# Nanobody variants against a plasmid stabilization protein

The target, a plasmid stabilization protein from the Bacteroidota/Chlorobiota group: MKEVQWTETAKKTLQETSDFILELWNSNVNDGFVEQLEYRINQLQNNPELGTAFQNTQIRKLVIHKTVSLFYTNTPKYIKLLVIWDNRQNSDKLLDKLTDANKR

The starting nanobody, numbered sequentially along its chain: QVQLQESGGGLVQAGGSLRLSCAASGRTSSPAAMGWYRQAPGKEREFVATINILGRTKYADSVKGRFTISRDNAKNTVYLQMNSLKPEDTAVYYCAAREEFTLDPSVSPSSYDYWGQGTQVTVSS

In silico complex, binder last:
Amino acid sequence: MKEVQWTETAKKTLQETSDFILELWNSNVNDGFVEQLEYRINQLQNNPELGTAFQNTQIRKLVIHKTVSLFYTNTPKYIKLLVIWDNRQNSDKLLDKLTDANKR
Amino acid sequence: QVQLQESGGGLVQAGGSLRLSCAASGRTSSPAAMGWYRQAPGKEREFVATINILGRTKYADSVKGRFTISRDNAKNTVYLQMNSLKPEDTAVYYCAAREEFTLDPSVSPSSYDYWGQGTQVTVSS
Repeated sequence: MKEVQWTETAKKTLQETSDFILELWNSNVNDGFVEQLEYRINQLQNNPELGTAFQNTQIRKLVIHKTVSLFYTNTPKYIKLLVIWDNRQNSDKLLDKLTDANKR
Repeated sequence: QVQLQESGGGLVQAGGSLRLSCAASGRTSSPAAMGWYRQAPGKEREFVATINILGRTKYADSVKGRFTISRDNAKNTVYLQMNSLKPEDTAVYYCAAREEFTLDPSVSPSSYDYWGQGTQVTVSS
């Protein structure tokens, strides 16, 4: 299985998504979301090209659940997780977060 | 270095309630998980409850339904609401913190990097 690297932006956006779910729903919904994310990450480790190409870049998008997607890149060594994103948010902010996540 | 300070311990009658707090300070980043362990005289430290940065929780079977762990990320503080207290809950309660990010919370004490000095909880009959 290919190794996964969590960027700081991916950790932060995941925490923000979990905080939102816990605030508006409950811990059962949050647990379900995290379990689905874990499942989809495991799929990526076996098939890094599973997501779709984003805007003709090396960034790929994988739908996790309904409106929430995982953005990542497949480098030679590992799968680099960039952003967890709710598609209902402003797409201009998404591009900023992807830029920040790709920085070292 | 993360410093952990517990508060809220004390003496309470069986059936009563207490709320423990543990504030983390020192480093600028929030711990990836925070939890509570307890130790009665002559016994090994045992797991009570844990919560990670994603709000996911685990509880020891002996406290499920009676204890609730919660976390205020803005204050880097974890709380343990202890209801329906029993004499068996008498122990020193220790706060613990873990730096390494994981999706699931860990209950193993060896996975926790920092420990508080403990606060005494005594439940009388």

All structures and binding effects described here came from computational prediction, not laboratory measurement.

1. The first variant put F101->Y into CDR3 of the starting nanobody, the initial template, and was predicted to bind far more weakly. F101 had rested against target W6 and K11, whereas the tyrosine version could not be placed reliably. The added hydroxyl may have been costly to bury there.

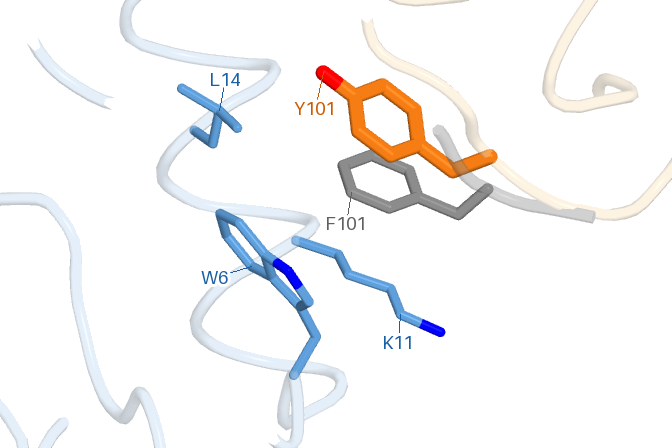
F101->Y overlaid on the template's pose, with the old side chain gray, the new one orange, and target W6, K11 and L14 blue. Dashes in these pictures mark polar contacts in a single prediction; a bond that most other predictions lack is treated as absent in the text.

2. With R56->I in CDR2 and L103->M in CDR3, computed binding went down sharply. R56 had formed salt bridges with target D31 and E35, while L103 had touched target W6, V34 and E38. No dependable pose emerged. Losing the charge pairs was a plausible cause, but neither mutation was tested alone.

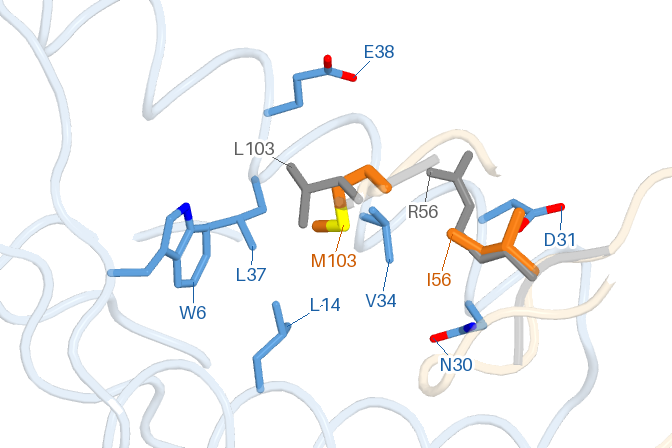
R56->I and L103->M overlaid on the template's pose, near target W6, D31, V34 and E38.

3. Pairing G55->M with R56->Y left the modelled interaction about as strong as the template's. Methionine lay against target L22, which glycine had only grazed. Tyrosine gave up the salt bridges but contacted target D31, V34 and E35, hydrogen bonding to the last. Gains and losses may have cancelled, and neither mutation was kept.

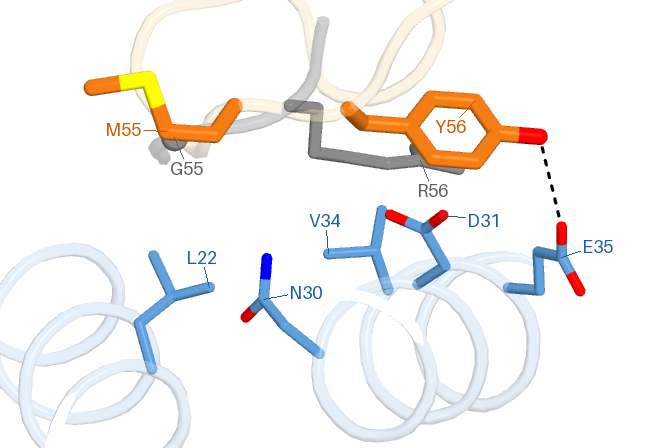
G55->M and R56->Y beside target L22, D31, V34 and E35.

4. The variant with I53->S and R56->K, both in CDR2, scored below the template. I53 had leaned on target Q15, and the new contacts were too uncertain to read. Serine offers less packing surface, and lysine keeps arginine's charge without its broad hydrogen-bonding tip, so either could have contributed.

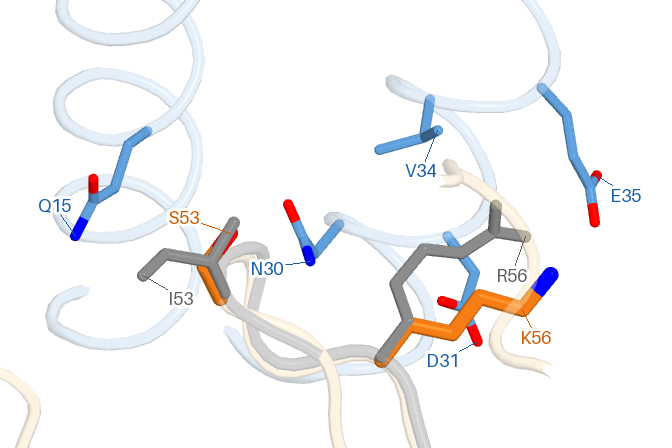
I53->S and R56->K overlaid on the template's pose, near target Q15, D31 and E35.

5. After I53->L and L54->V, computed binding was essentially unchanged. L53 reached target L14 as well as Q15. V54 lost leucine's contact with target Q15 but kept L14, S18 and V34, adding a backbone hydrogen bond to S18 alongside the one to N30. Nanobody R56 also switched partners, from target D31 and E35 to E38. The template stayed as it was.

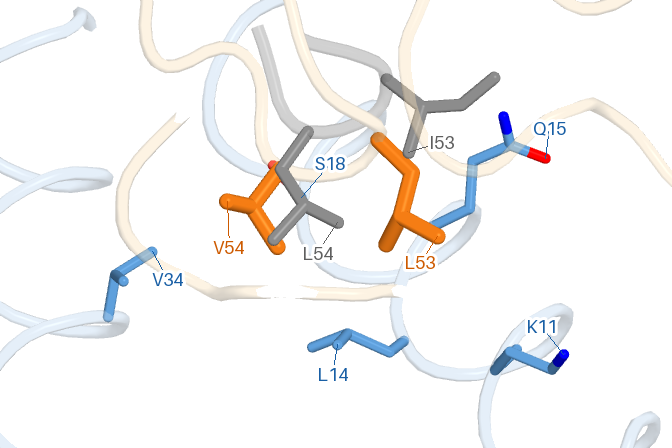
I53->L and L54->V with target L14, Q15, S18 and V34.

6. Combining I53->H with R56->Y made the modelled interaction much weaker, with no trustworthy pose. Y56 had been tolerated beside M55, so suspicion fell on the polar histidine ring replacing isoleucine against target Q15. However, the tyrosine might also have depended on that methionine.

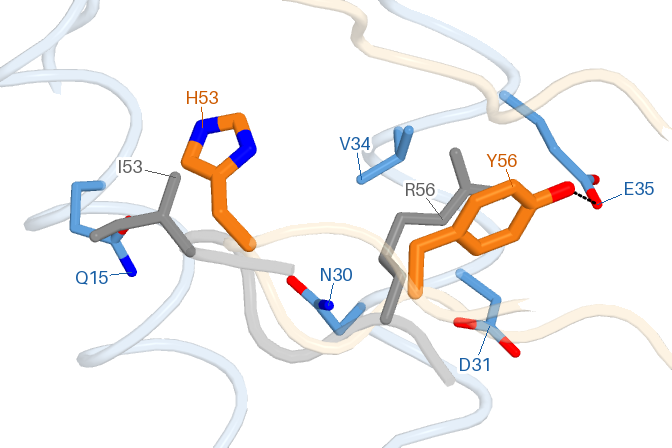
I53->H and R56->Y near target Q15, D31, V34 and E35.

7. L54->F alone scored far below the template. Leucine had nestled among target L14, Q15, S18 and V34, with its backbone bonded to target N30. The variant had no clear binding position, and a rigid aromatic ring was probably too bulky for that space.

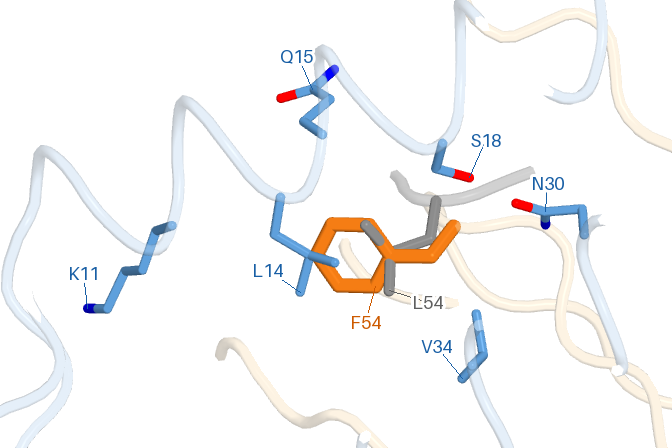
L54->F among target L14, Q15, S18, N30 and V34.

8. The single mutation R56->V sent computed binding steeply down and left the pose unresolved. Arginine had lain across target V34 to reach the acidic D31 and E35. Short, nonpolar valine can form neither salt bridges nor side-chain hydrogen bonds, suggesting that this position needed reach and a polar tip.

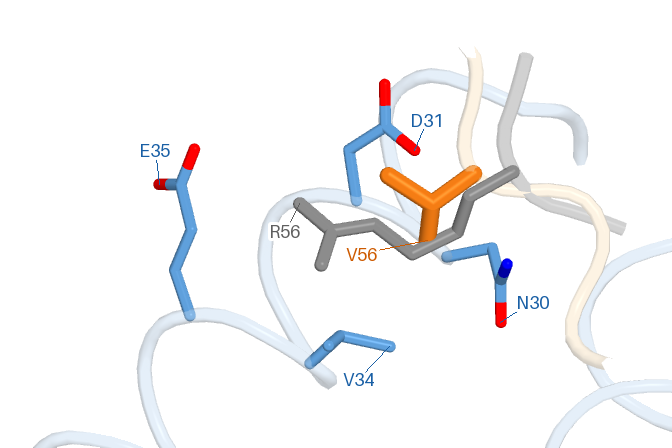
R56->V beside target D31, V34 and E35.

9. A variant carrying L54->I and F101->Y was predicted to bind much more weakly. The original residues had met target L14 and W6, respectively, among other partners, but no reliable new arrangement appeared. Because F101->Y had caused a large drop by itself, this said little about isoleucine at position 54.

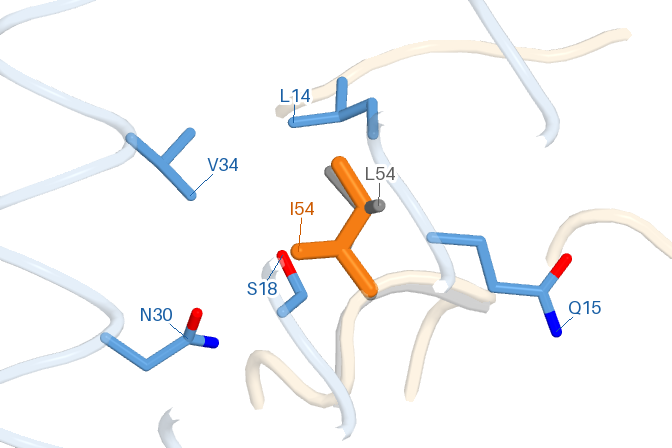
L54->I overlaid on the template's pose, near target L14, S18 and V34.

10. The modelled interaction got far weaker with I53->L and F101->E, and the nanobody's placement became uncertain. L53 had been tolerated in variant 5, making glutamate the likelier cause. Even with target K11 nearby, a negative charge was probably a poor substitute for a ring against target W6.

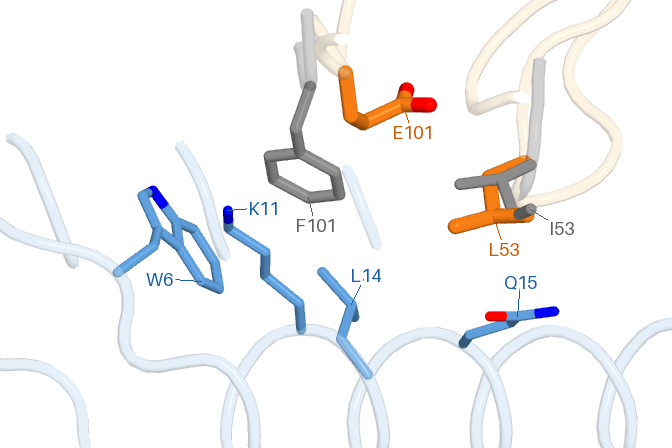
I53->L and F101->E overlaid on the template's pose, near target W6, K11, L14 and Q15.

11. L54->R together with L103->Y scored far below the template. Both leucines had touched target V34 and other hydrophobic residues, and their replacements yielded no convincing pose. Each mutation added bulk and polarity to a largely nonpolar surface, so either might have been responsible.

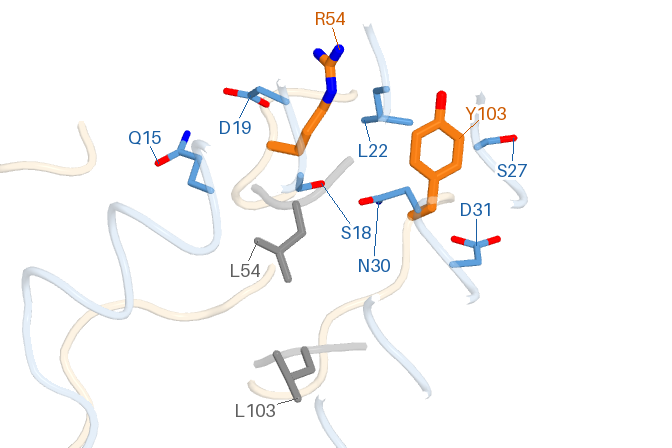
L54->R and L103->Y, shown with target Q15, S18, D19, L22 and N30.

12. With L103->F, the nanobody was predicted to bind more tightly. Phenylalanine kept leucine's contacts with target W6, V34 and E38 and extended to L37 and I41, apparently filling the hydrophobic patch better. The pose shifted: nanobody I53 met target K11, R56 paired with target E38, and framework N73 hydrogen bonded to target Q15. In exchange, nanobody L54 let go of target S18 and N30, and R56 of target D31. This variant became the template.

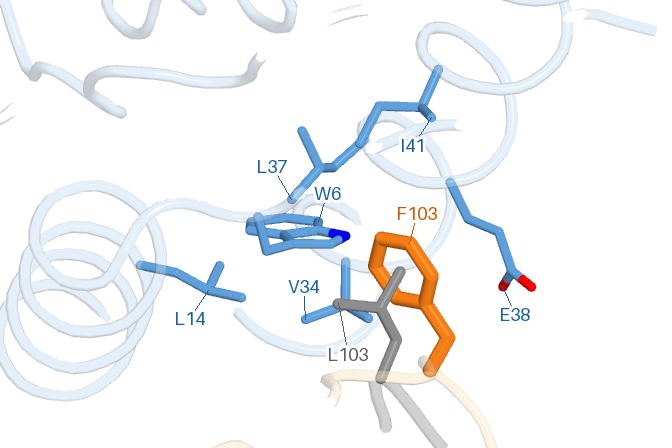
L103->F with target W6, V34, L37, E38 and I41.

13. Introducing F101->E and F103->R into that template drove computed binding far down. Between them, the two rings had covered target W6, L14, V34, L37 and I41. The charged replacements gave no credible pose, consistent with the cost of stripping water from charges to set them against nonpolar side chains.

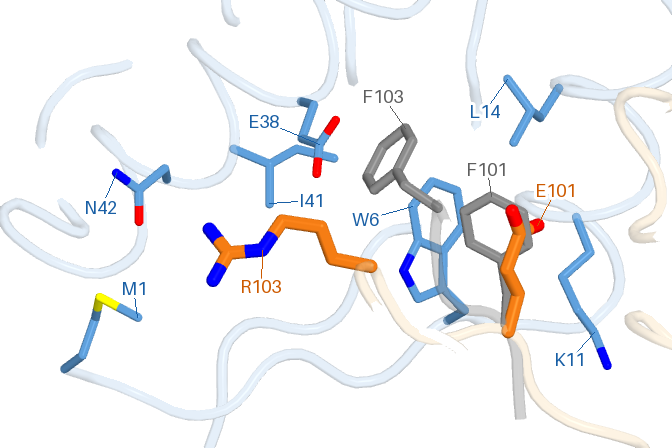
F101->E and F103->R overlaid on the template's pose, near target W6, K11, L14, E38 and I41.

14. The CDR3 mutations R98->A and D104->K scored about level with the template. Position 98 had no lasting target contact before or after. D104 had sat near the similarly charged target E38, and lysine removed that pairing without finding a steady partner. Although nanobody S29 gained a hydrogen bond to target E8, neither mutation was carried forward.

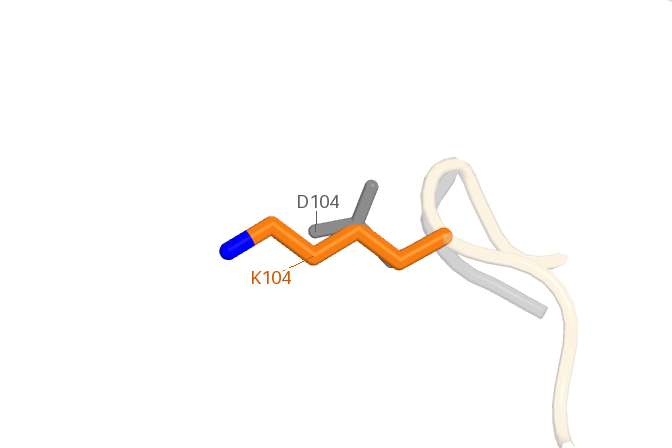
D104->K, with no target residue close enough to be drawn.

15. S30->T in CDR1, combined with L54->I, made the modelled interaction much stronger. Serine had only brushed target K11, while threonine lightly touched E8, K12 and Q15 too. I54 stayed against target L14 and V34 and gained backbone hydrogen bonds to target S18 and N30, and nanobody I53 also reached L14. CDR2 may have seated better, though neither mutation could be credited alone. Both entered the template.

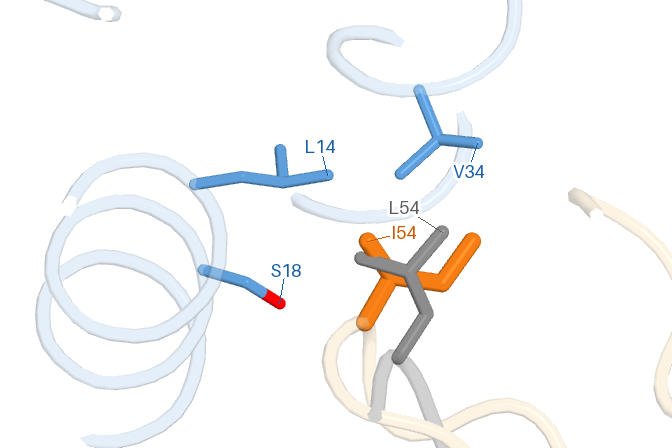
L54->I beside target L14, S18 and V34.

16. The variant with E99->W and F103->Y was predicted to bind far more weakly. E99's backbone hydrogen bond to target K11 disappeared, and tryptophan made no consistent contact. In a different pose, Y103 touched target L14 and V34 and formed a backbone hydrogen bond to E38, losing phenylalanine's packing against W6, L37 and I41. The hydroxyl may have suited that patch poorly, but W99 could also have contributed.

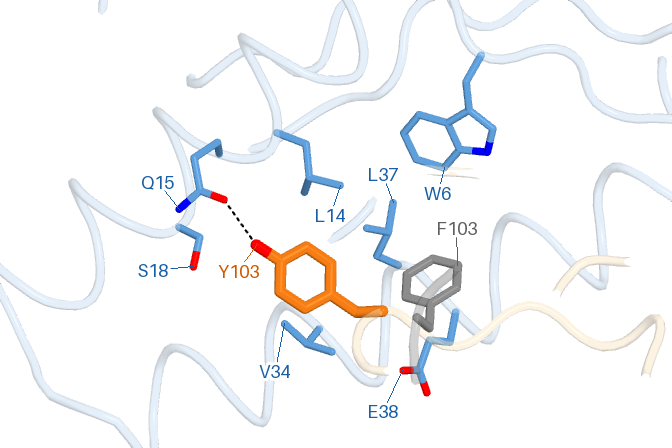
F103->Y with target W6, L14, V34, L37 and E38.

17. With P31->L in CDR1 and I54->V, computed binding went up, and both mutations were kept. Neither proline nor leucine at position 31 touched the target steadily. V54 retained target L14, V34 and the backbone bond to N30 but lost the bond to S18. Elsewhere, nanobody R56 settled against target V34, and N73 against target D19. These small changes did not clearly explain the gain.

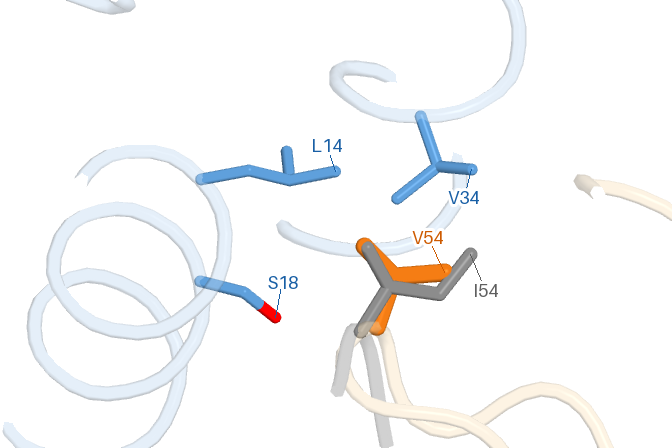
I54->V beside target L14, S18 and V34.

Variant 17 was the best overall and was predicted to bind far more tightly than the start. It carried S30->T, P31->L, L54->V and L103->F, and its interface was modelled with confidence.

Its sequence was: QVQLQESGGGLVQAGGSLRLSCAASGRTSTLAAMGWYRQAPGKEREFVATINIVGRTKYADSVKGRFTISRDNAKNTVYLQMNSLKPEDTAVYYCAAREEFTFDPSVSPSSYDYWGQGTQVTVSS

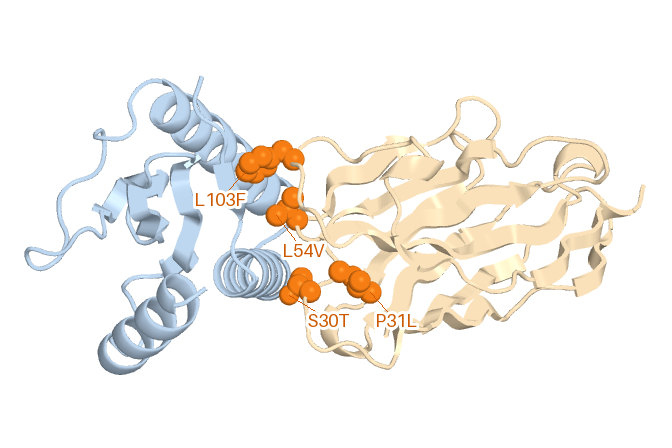
The final complex, with the target pale blue, the nanobody pale orange, and side chains that differ from the start as orange spheres.

Against this target, the predictions favored a hydrophobic core built on two CDR3 phenylalanines: F101 against target W6, K11 and L14, and F103 across target W6, V34, L37, E38 and I41. In CDR2 they favored aliphatic side chains, with I53 against target K11, L14 and Q15, and a compact residue such as valine at 54 touching target L14 and V34 while its backbone bonded to N30.

Polar contacts surrounded that core. Nanobody position 56 appeared to need a long side chain with a polar end, here arginine paired with target E38. Nanobody T30 hydrogen bonded to target E8 and K11, N73 to target Q15 and D19, and the backbone of E99 to target K11.

The clearest things to avoid were tyrosine at nanobody position 101, phenylalanine at 54 and valine at 56, each of which sharply lowered computed binding alone. Charges at 54, 101 or 103, polar residues at 53, tyrosine at 103 and tryptophan at 99 also looked unfavorable, although that evidence came only from paired mutations.